The binder covered a patch of small ribosomal subunit protein uS8 where a helix lay beside a set of strands, offering charged side chains, exposed backbone and a few hydrophobic groups. The binder was an antibody Fv. Every structure and every effect on binding described here was a computational prediction, not a measurement.

Target sequence: MHSSPILDFLVRIKNAYAVGKKTIKSPSSKTRESIAKLMVKHSYLDNFSVEGKTKKIITLKLSYNDKEPSFTNLKIFSKPGRRIYSPVSSLPWGKTKNSLIIVSTSTGIISHKEAKKQNVGGEIIAEIW

Starting design: VH: QVQLQESGPGLVAPSQSLSITCTVSGFSLDSYNVNWVRQPPGKGLEWLGMINLVGRKKYNSALKSRLSISKDNSKSQVFLKMNSLHTDDTARYYCARDYNFALGYWGQGTTLTVSS VL: DIVLTQSPASLSASVGETVTITCRASGNDPEFLAWYQQKQGKSPQLLVYSGSNLKDGVPSRFSGSGSGTQYSLKINSLQPEDFGSYYCQHDTNSGTTFGGGTKLEIK

Predicted starting complex, target first:
Amino acid sequence: MHSSPILDFLVRIKNAYAVGKKTIKSPSSKTRESIAKLMVKHSYLDNFSVEGKTKKIITLKLSYNDKEPSFTNLKIFSKPGRRIYSPVSSLPWGKTKNSLIIVSTSTGIISHKEAKKQNVGGEIIAEIW
Amino acid sequence: QVQLQESGPGLVAPSQSLSITCTVSGFSLDSYNVNWVRQPPGKGLEWLGMINLVGRKKYNSALKSRLSISKDNSKSQVFLKMNSLHTDDTARYYCARDYNFALGYWGQGTTLTVSS
Amino acid sequence: DIVLTQSPASLSASVGETVTITCRASGNDPEFLAWYQQKQGKSPQLLVYSGSNLKDGVPSRFSGSGSGTQYSLKINSLQPEDFGSYYCQHDTNSGTTFGGGTKLEIK
Repeated sequence: MHSSPILDFLVRIKNAYAVGKKTIKSPSSKTRESIAKLMVKHSYLDNFSVEGKTKKIITLKLSYNDKEPSFTNLKIFSKPGRRIYSPVSSLPWGKTKNSLIIVSTSTGIISHKEAKKQNVGGEIIAEIW
Repeated sequence: QVQLQESGPGLVAPSQSLSITCTVSGFSLDSYNVNWVRQPPGKGLEWLGMINLVGRKKYNSALKSRLSISKDNSKSQVFLKMNSLHTDDTARYYCARDYNFALGYWGQGTTLTVSS
Repeated sequence: DIVLTQSPASLSASVGETVTITCRASGNDPEFLAWYQQKQGKSPQLLVYSGSNLKDGVPSRFSGSGSGTQYSLKINSLQPEDFGSYYCQHDTNSGTTFGGGTKLEIK
């Protein structure tokens, strides 16, 4: 079975939080780095580090609030074989005010709020809260 | 090739403010964190603070009221400011880039002397 | 507040000897420990991160070990270039701190 690398990455992060890990490692990619950066910006990760020359490894430092995971919920919008595209006017607002909806746009992988500010639509990947 | 270089005033009077610039090359400030560390003459290393890839900051709690860290990603520069200097602030000041949550790349440091 | 107690503060050894430097963390949650070498007049250099991982380019005669509150840096078969000061460092969610240092001198 060939699953989406982005969705696998997000599921690995969610599962690492569920078992209380402090760090996880993954092969790096520009997409995974972009998602990690977005998650750091929204306080869903504490930090990350990318090292290596030819086989880059991304190491994520998980963020806990008084031992509680920074997020516990993942909603998948786009899946292999069924992509969800949205113009800017139809981008959802999220489950909570702190929700992060990950949108792949022509300007990069950004939050739904940033997509609205830039007046761009895109593919709705997932929401975490 | 990762490089960091500190530049500062060298000599400053007590009660004045310090401003040190860390100029970086070989990496982007929007992808890596930068830390500030100082070392008084003949003494050990003291962490001052850091600014992360998205602009969030952490400071040494003992010095937090006097410290300010900022950066300009487009100029590849990180700035350290410290107010209300005393002679005890005499030290070599370093900036360093993270490496797997440690400090993997260091500048040469710049010496600050606080003296009347 | 996390305090790192590094011992010994000073150590004399001969080329070819094996030495061990220790670092004990106080406080509740040491997460990441690193070791640095600093030669006189030079910037510190990272040797070991995450307790036991060697940074690329560090000779294999260096090794880090330990867990929880007790960590060690071992240097096998000392070379002339290994003399200098060594620091442990601990990273946490609130910041970072350094040990007091160990000066390794030629006997």

Numbering runs sequentially along each chain instead of following an antibody scheme. Binder residues are labelled heavy-chain or light-chain, and unlabelled residues belong to the target.

The first variant combined heavy-chain R97Y and F101Y with light-chain D29R. The arginine had formed a salt bridge with E51 and the aspartate another with K22, while the phenylalanine had rested across N47, F48, S49, T59 and K61. Scoring placed its predicted binding far below the starting design's. No reliable pose emerged, so the cause was uncertain, though removing two charge pairs while adding a hydroxyl to a closely packed ring was plausibly costly.

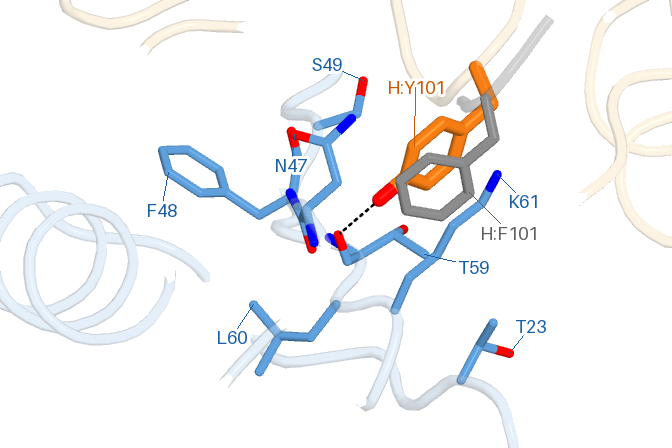
Heavy-chain F101Y near N47, F48, T59 and K61, with the old side chain gray, the new one orange and target residues blue. The close-ups each come from a single predicted structure, whose polar contacts are dashed; a bond that most other predictions lack is treated as absent in the text.

Heavy-chain N33D, Y99F and N100W changed residues that had, respectively, hydrogen-bonded to N47, leaned on E51 and made a backbone hydrogen bond to S49. Put simply, this binder was predicted to stick much less tightly. Those contacts survived, and the tryptophan reached E51 and I57. However, heavy-chain Y32 lost its hydrogen bond to the V50 backbone, and heavy-chain D98 came close to E51, suggesting a shifted fit that brought like charges together.

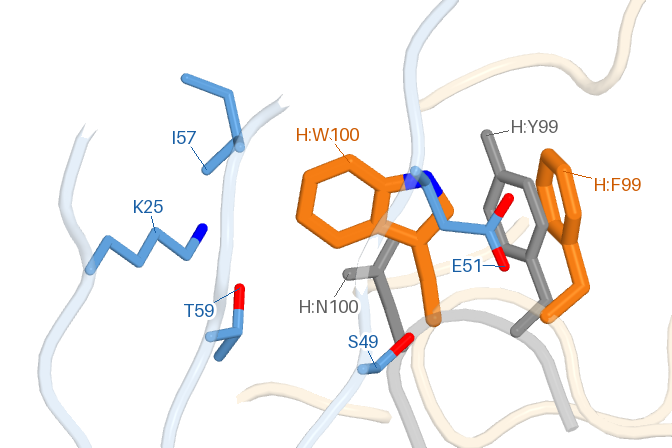
Heavy-chain N100W and Y99F beside S49, E51 and I57.

Next came heavy-chain D30L and Y99K with light-chain D91N. The heavy-chain aspartate had held K37 by a salt bridge and a backbone hydrogen bond, the tyrosine had lain against E51, and the light-chain aspartate had paired with K61. This combination greatly worsened modelled binding. The asparagine still hydrogen-bonded to K61, but the leucine made no lasting contact and the lysine only grazed E51. Bonds to S49 and V50 and the salt bridge from heavy-chain R97 also vanished, so the grip on that strand had probably loosened.

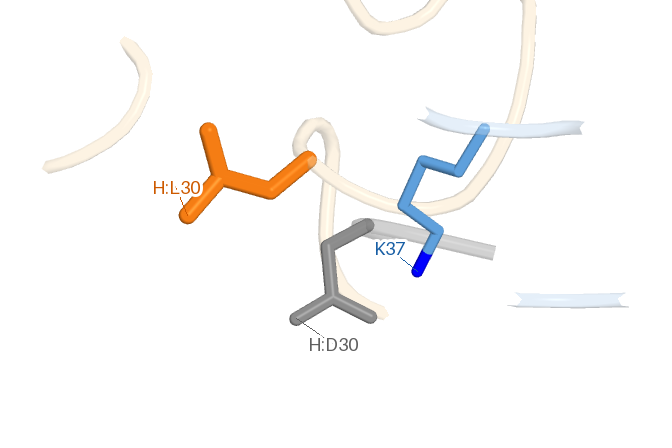
Heavy-chain D30L beside K37.

Heavy-chain L53M and R56K lay in CDR-H2. The leucine had touched K37 and F48, and the arginine had hydrogen-bonded to S43 and the backbone of V40 and K41. The expected effect on affinity was beneficial, and both mutations were carried forward. The lysine kept those bonds and also settled against K41, the methionine stayed on F48, and heavy-chain V54 gained contact with K37. Backbone carbonyls at the end of a helix suit a positive hydrogen-bond donor, and lysine may have fitted more snugly, although neither mutation was tested alone.

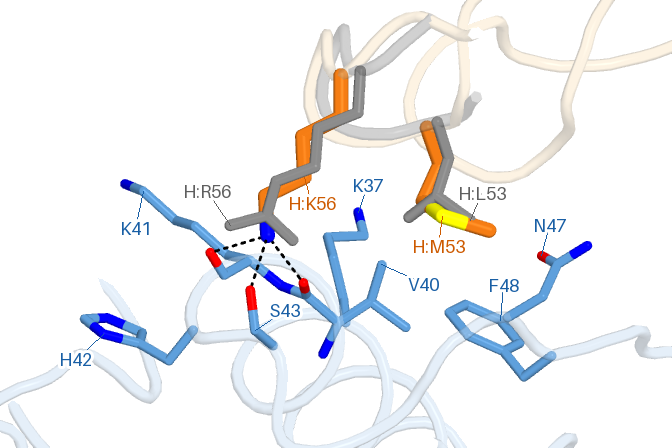
Heavy-chain R56K and L53M near K37, V40, K41, S43 and F48.

Heavy-chain K58E and F101N then replaced the salt-bridge partner of D46 and the ring lying across the strands. Given these mutations, the model expected binding to be sharply diminished, and it could not place the binder with confidence. An acid facing D46 and a small polar group in place of the ring were both plausible causes.

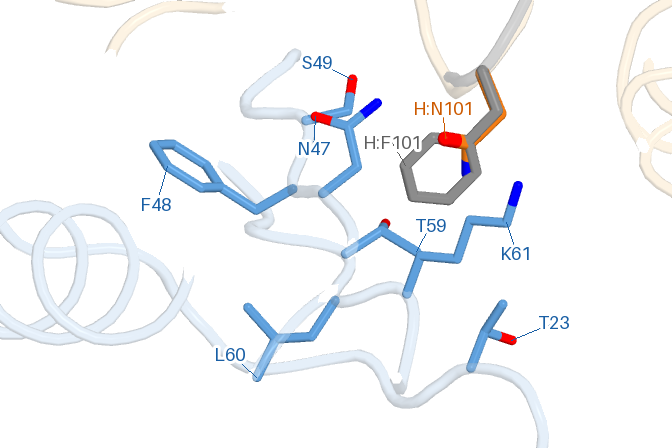
Heavy-chain F101N near N47, F48, T59 and K61, with the variant laid onto the earlier design's pose.

Heavy-chain N33R and R97K altered the partners of N47 and E51. Computed binding came out level with the best design so far, and the pair was not kept. The lysine preserved the E51 salt bridge, suggesting that either positive residue could serve. The new arginine hardly reached N47, but heavy-chain D98 hydrogen-bonded there instead, perhaps compensating.

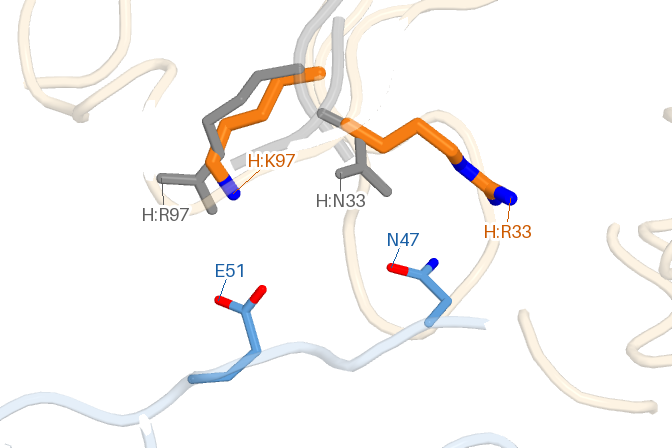
Heavy-chain N33R and R97K with N47 and E51.

Heavy-chain K56F replaced the lysine bonded to V40, K41 and S43, while light-chain N93D changed a residue that had only skirted D46 and K61. The binder was predicted to hold on far less tightly. The phenylalanine merely brushed V40 and K41, the aspartate found no stable partner, and light-chain D29 lost its salt bridge to K22. A phenyl ring cannot replace the lysine's hydrogen bonds, which likely contributed.

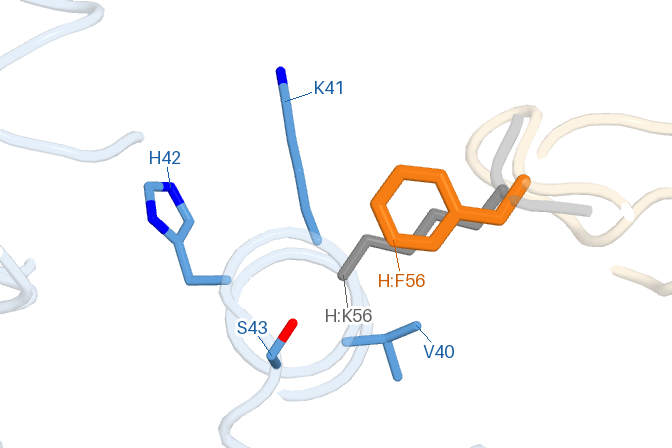
Heavy-chain K56F beside V40, K41, H42 and S43.

Heavy-chain Y99D removed the ring resting on E51, and light-chain N28M changed a residue at the fringe of K22. Together they made modelled binding much worse. Neither new side chain kept a contact, and heavy-chain Y32 and R97 lost their links to V50 and E51. Putting an acid near E51 may have unsettled these neighbours.

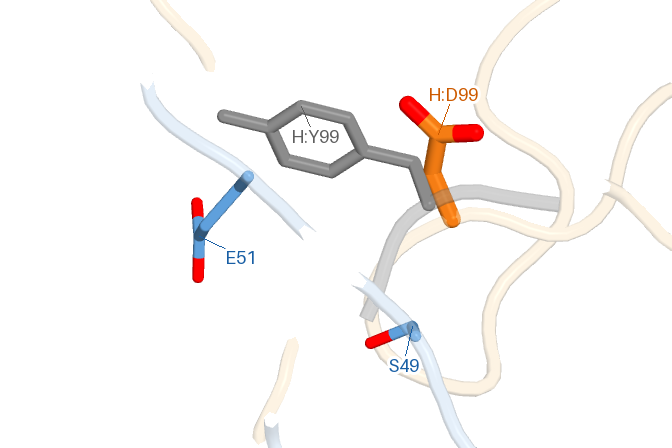
Heavy-chain Y99D near S49 and E51.

Heavy-chain M53S shortened the side chain on F48, and light-chain E31Y replaced a hydrogen-bond partner of T23. No real effect on affinity was expected, and the best design so far stood. The serine scarcely touched K37 and F48, whereas the tyrosine bonded to the K22 backbone and lay against K22, T23 and K61. A loss and a gain may have cancelled, or neither mattered much.

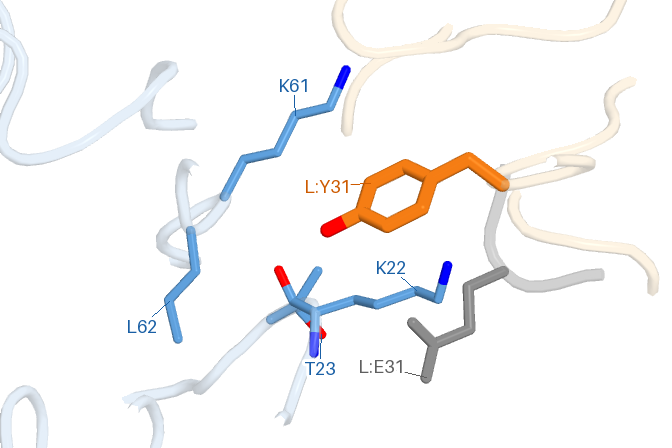
Light-chain E31Y near K22, T23 and K61, with the old binder laid onto the new pose.

Heavy-chain S31W and N33S came with light-chain T96S. The old serine had just grazed F48, the asparagine had hydrogen-bonded to N47, and the threonine had made no consistent contact. The model expected improved binding, and all three were carried forward. The tryptophan spread over E33, S34, K37 and F48, heavy-chain S33 kept the N47 bond, and light-chain S96 stayed clear of the target. Heavy-chain D98 also bonded to S49, and heavy-chain F101 reached L60. A broad ring bridging helix and strand seemed the likeliest benefit, though its contribution was not isolated.

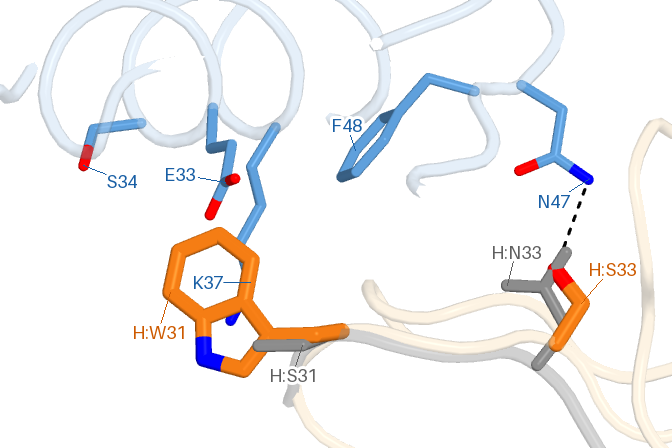
Heavy-chain S31W and N33S with E33, S34, K37, N47 and F48.

Heavy-chain W31S, M53L and K56R restored starting residues in place of that tryptophan, the methionine on F48 and the lysine at the helix end. Predicted binding fell below that of the best design so far. The leucine and arginine resumed their original contacts, while the serine had no lasting one. Lost packing along the helix was a likely reason, consistent with the earlier gains.

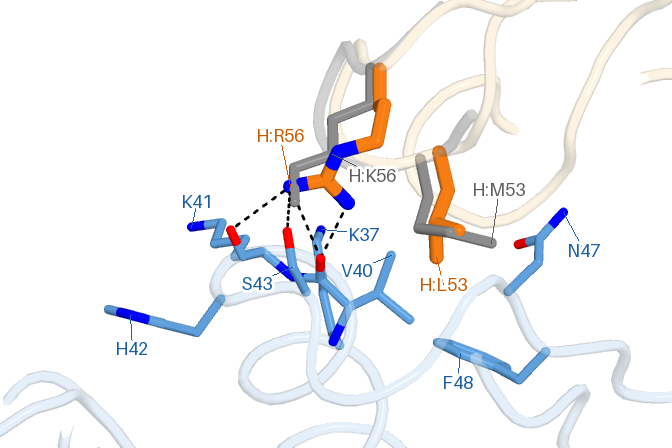
Heavy-chain K56R and M53L near K37, V40, K41, S43 and F48.

Another variant paired heavy-chain W31S with heavy-chain R97F and Y99F, changing the ring against the helix and both partners of E51. In short, it was predicted to stick less tightly. The serine only brushed F48, heavy-chain F97 lost steady contact, and heavy-chain F99 skimmed S49 and E51. The V50 hydrogen bond went too. Two parts of the interface had apparently weakened at once.

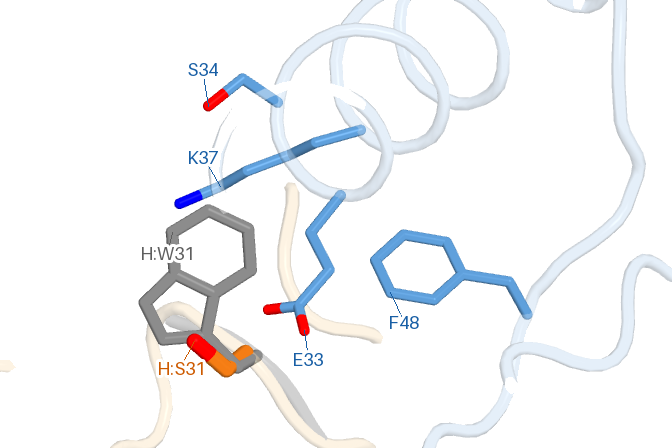
Heavy-chain W31S beside E33, S34, K37 and F48.

Heavy-chain D30V and N100R changed residues whose backbones had bonded to K37 and S49, and heavy-chain F101L replaced the ring on the strands. This set left modelled binding about the same and was not adopted. Both backbone bonds persisted, the arginine lay against E51, and the leucine covered most of the ring's footprint plus T23. Backbone bonds can survive a change of side chain, and hydrophobic bulk seemed sufficient on the strands without an aromatic ring.

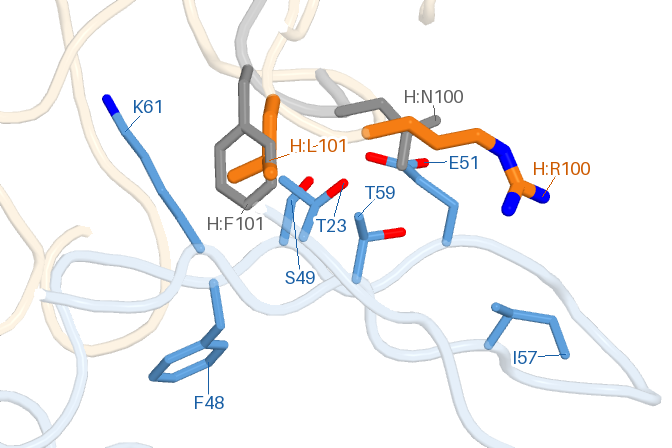
Heavy-chain F101L and N100R near T23, F48, S49, E51, T59 and K61.

Heavy-chain Y32E and light-chain F32I and D91N altered the hydrogen bond to V50, a contact with T23 and the salt bridge to K61. The model expected essentially unaltered binding, so none was kept. The isoleucine touched T23 and K61, and the asparagine hydrogen-bonded to K61, both reasonable substitutes. The glutamate, however, gave up the V50 bond and sat near the like-charged E51, and the contacts did not explain why this was tolerated.

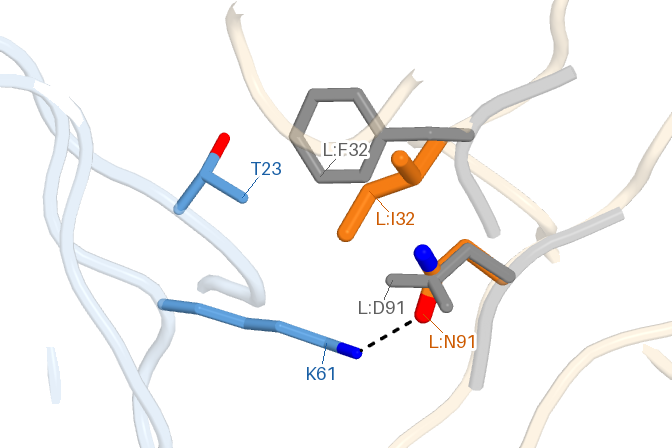
Light-chain F32I and D91N with T23 and K61.

The best design overall carried heavy-chain S31W, N33S, L53M and R56K and light-chain T96S. Its interface was confidently modelled, and its predicted binding was far better than the starting design's.

Final design: VH: QVQLQESGPGLVAPSQSLSITCTVSGFSLDWYSVNWVRQPPGKGLEWLGMINMVGKKKYNSALKSRLSISKDNSKSQVFLKMNSLHTDDTARYYCARDYNFALGYWGQGTTLTVSS VL: DIVLTQSPASLSASVGETVTITCRASGNDPEFLAWYQQKQGKSPQLLVYSGSNLKDGVPSRFSGSGSGTQYSLKINSLQPEDFGSYYCQHDTNSGSTFGGGTKLEIK

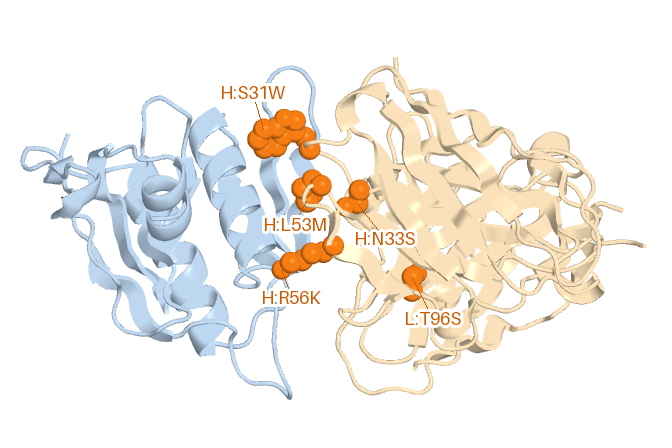
The final complex, with the target pale blue, the binder pale orange and side chains that differ from the start as orange spheres.

Along the helix, the predictions favored a large aromatic residue at heavy-chain 31, covering E33, S34, K37 and nearby F48, and a positive hydrogen-bond donor at heavy-chain 56 for V40, K41 and S43. On the strands, they favored a hydrophobic phenylalanine or leucine at heavy-chain 101, with a positive residue at heavy-chain 97 and tyrosine at heavy-chain 99 around E51. Every variant that replaced this tyrosine fared worse, though always alongside other mutations. The best design also kept heavy-chain K58 opposite D46 and a polar partner for K61 at light-chain 91, while heavy-chain 33 and 53 and light-chain 31 and 32 accepted quite different side chains. With the same caution about combined mutations, the predictions argued against acids at heavy-chain 58 or 99, polar groups at heavy-chain 101, and a side chain unable to hydrogen-bond at heavy-chain 56.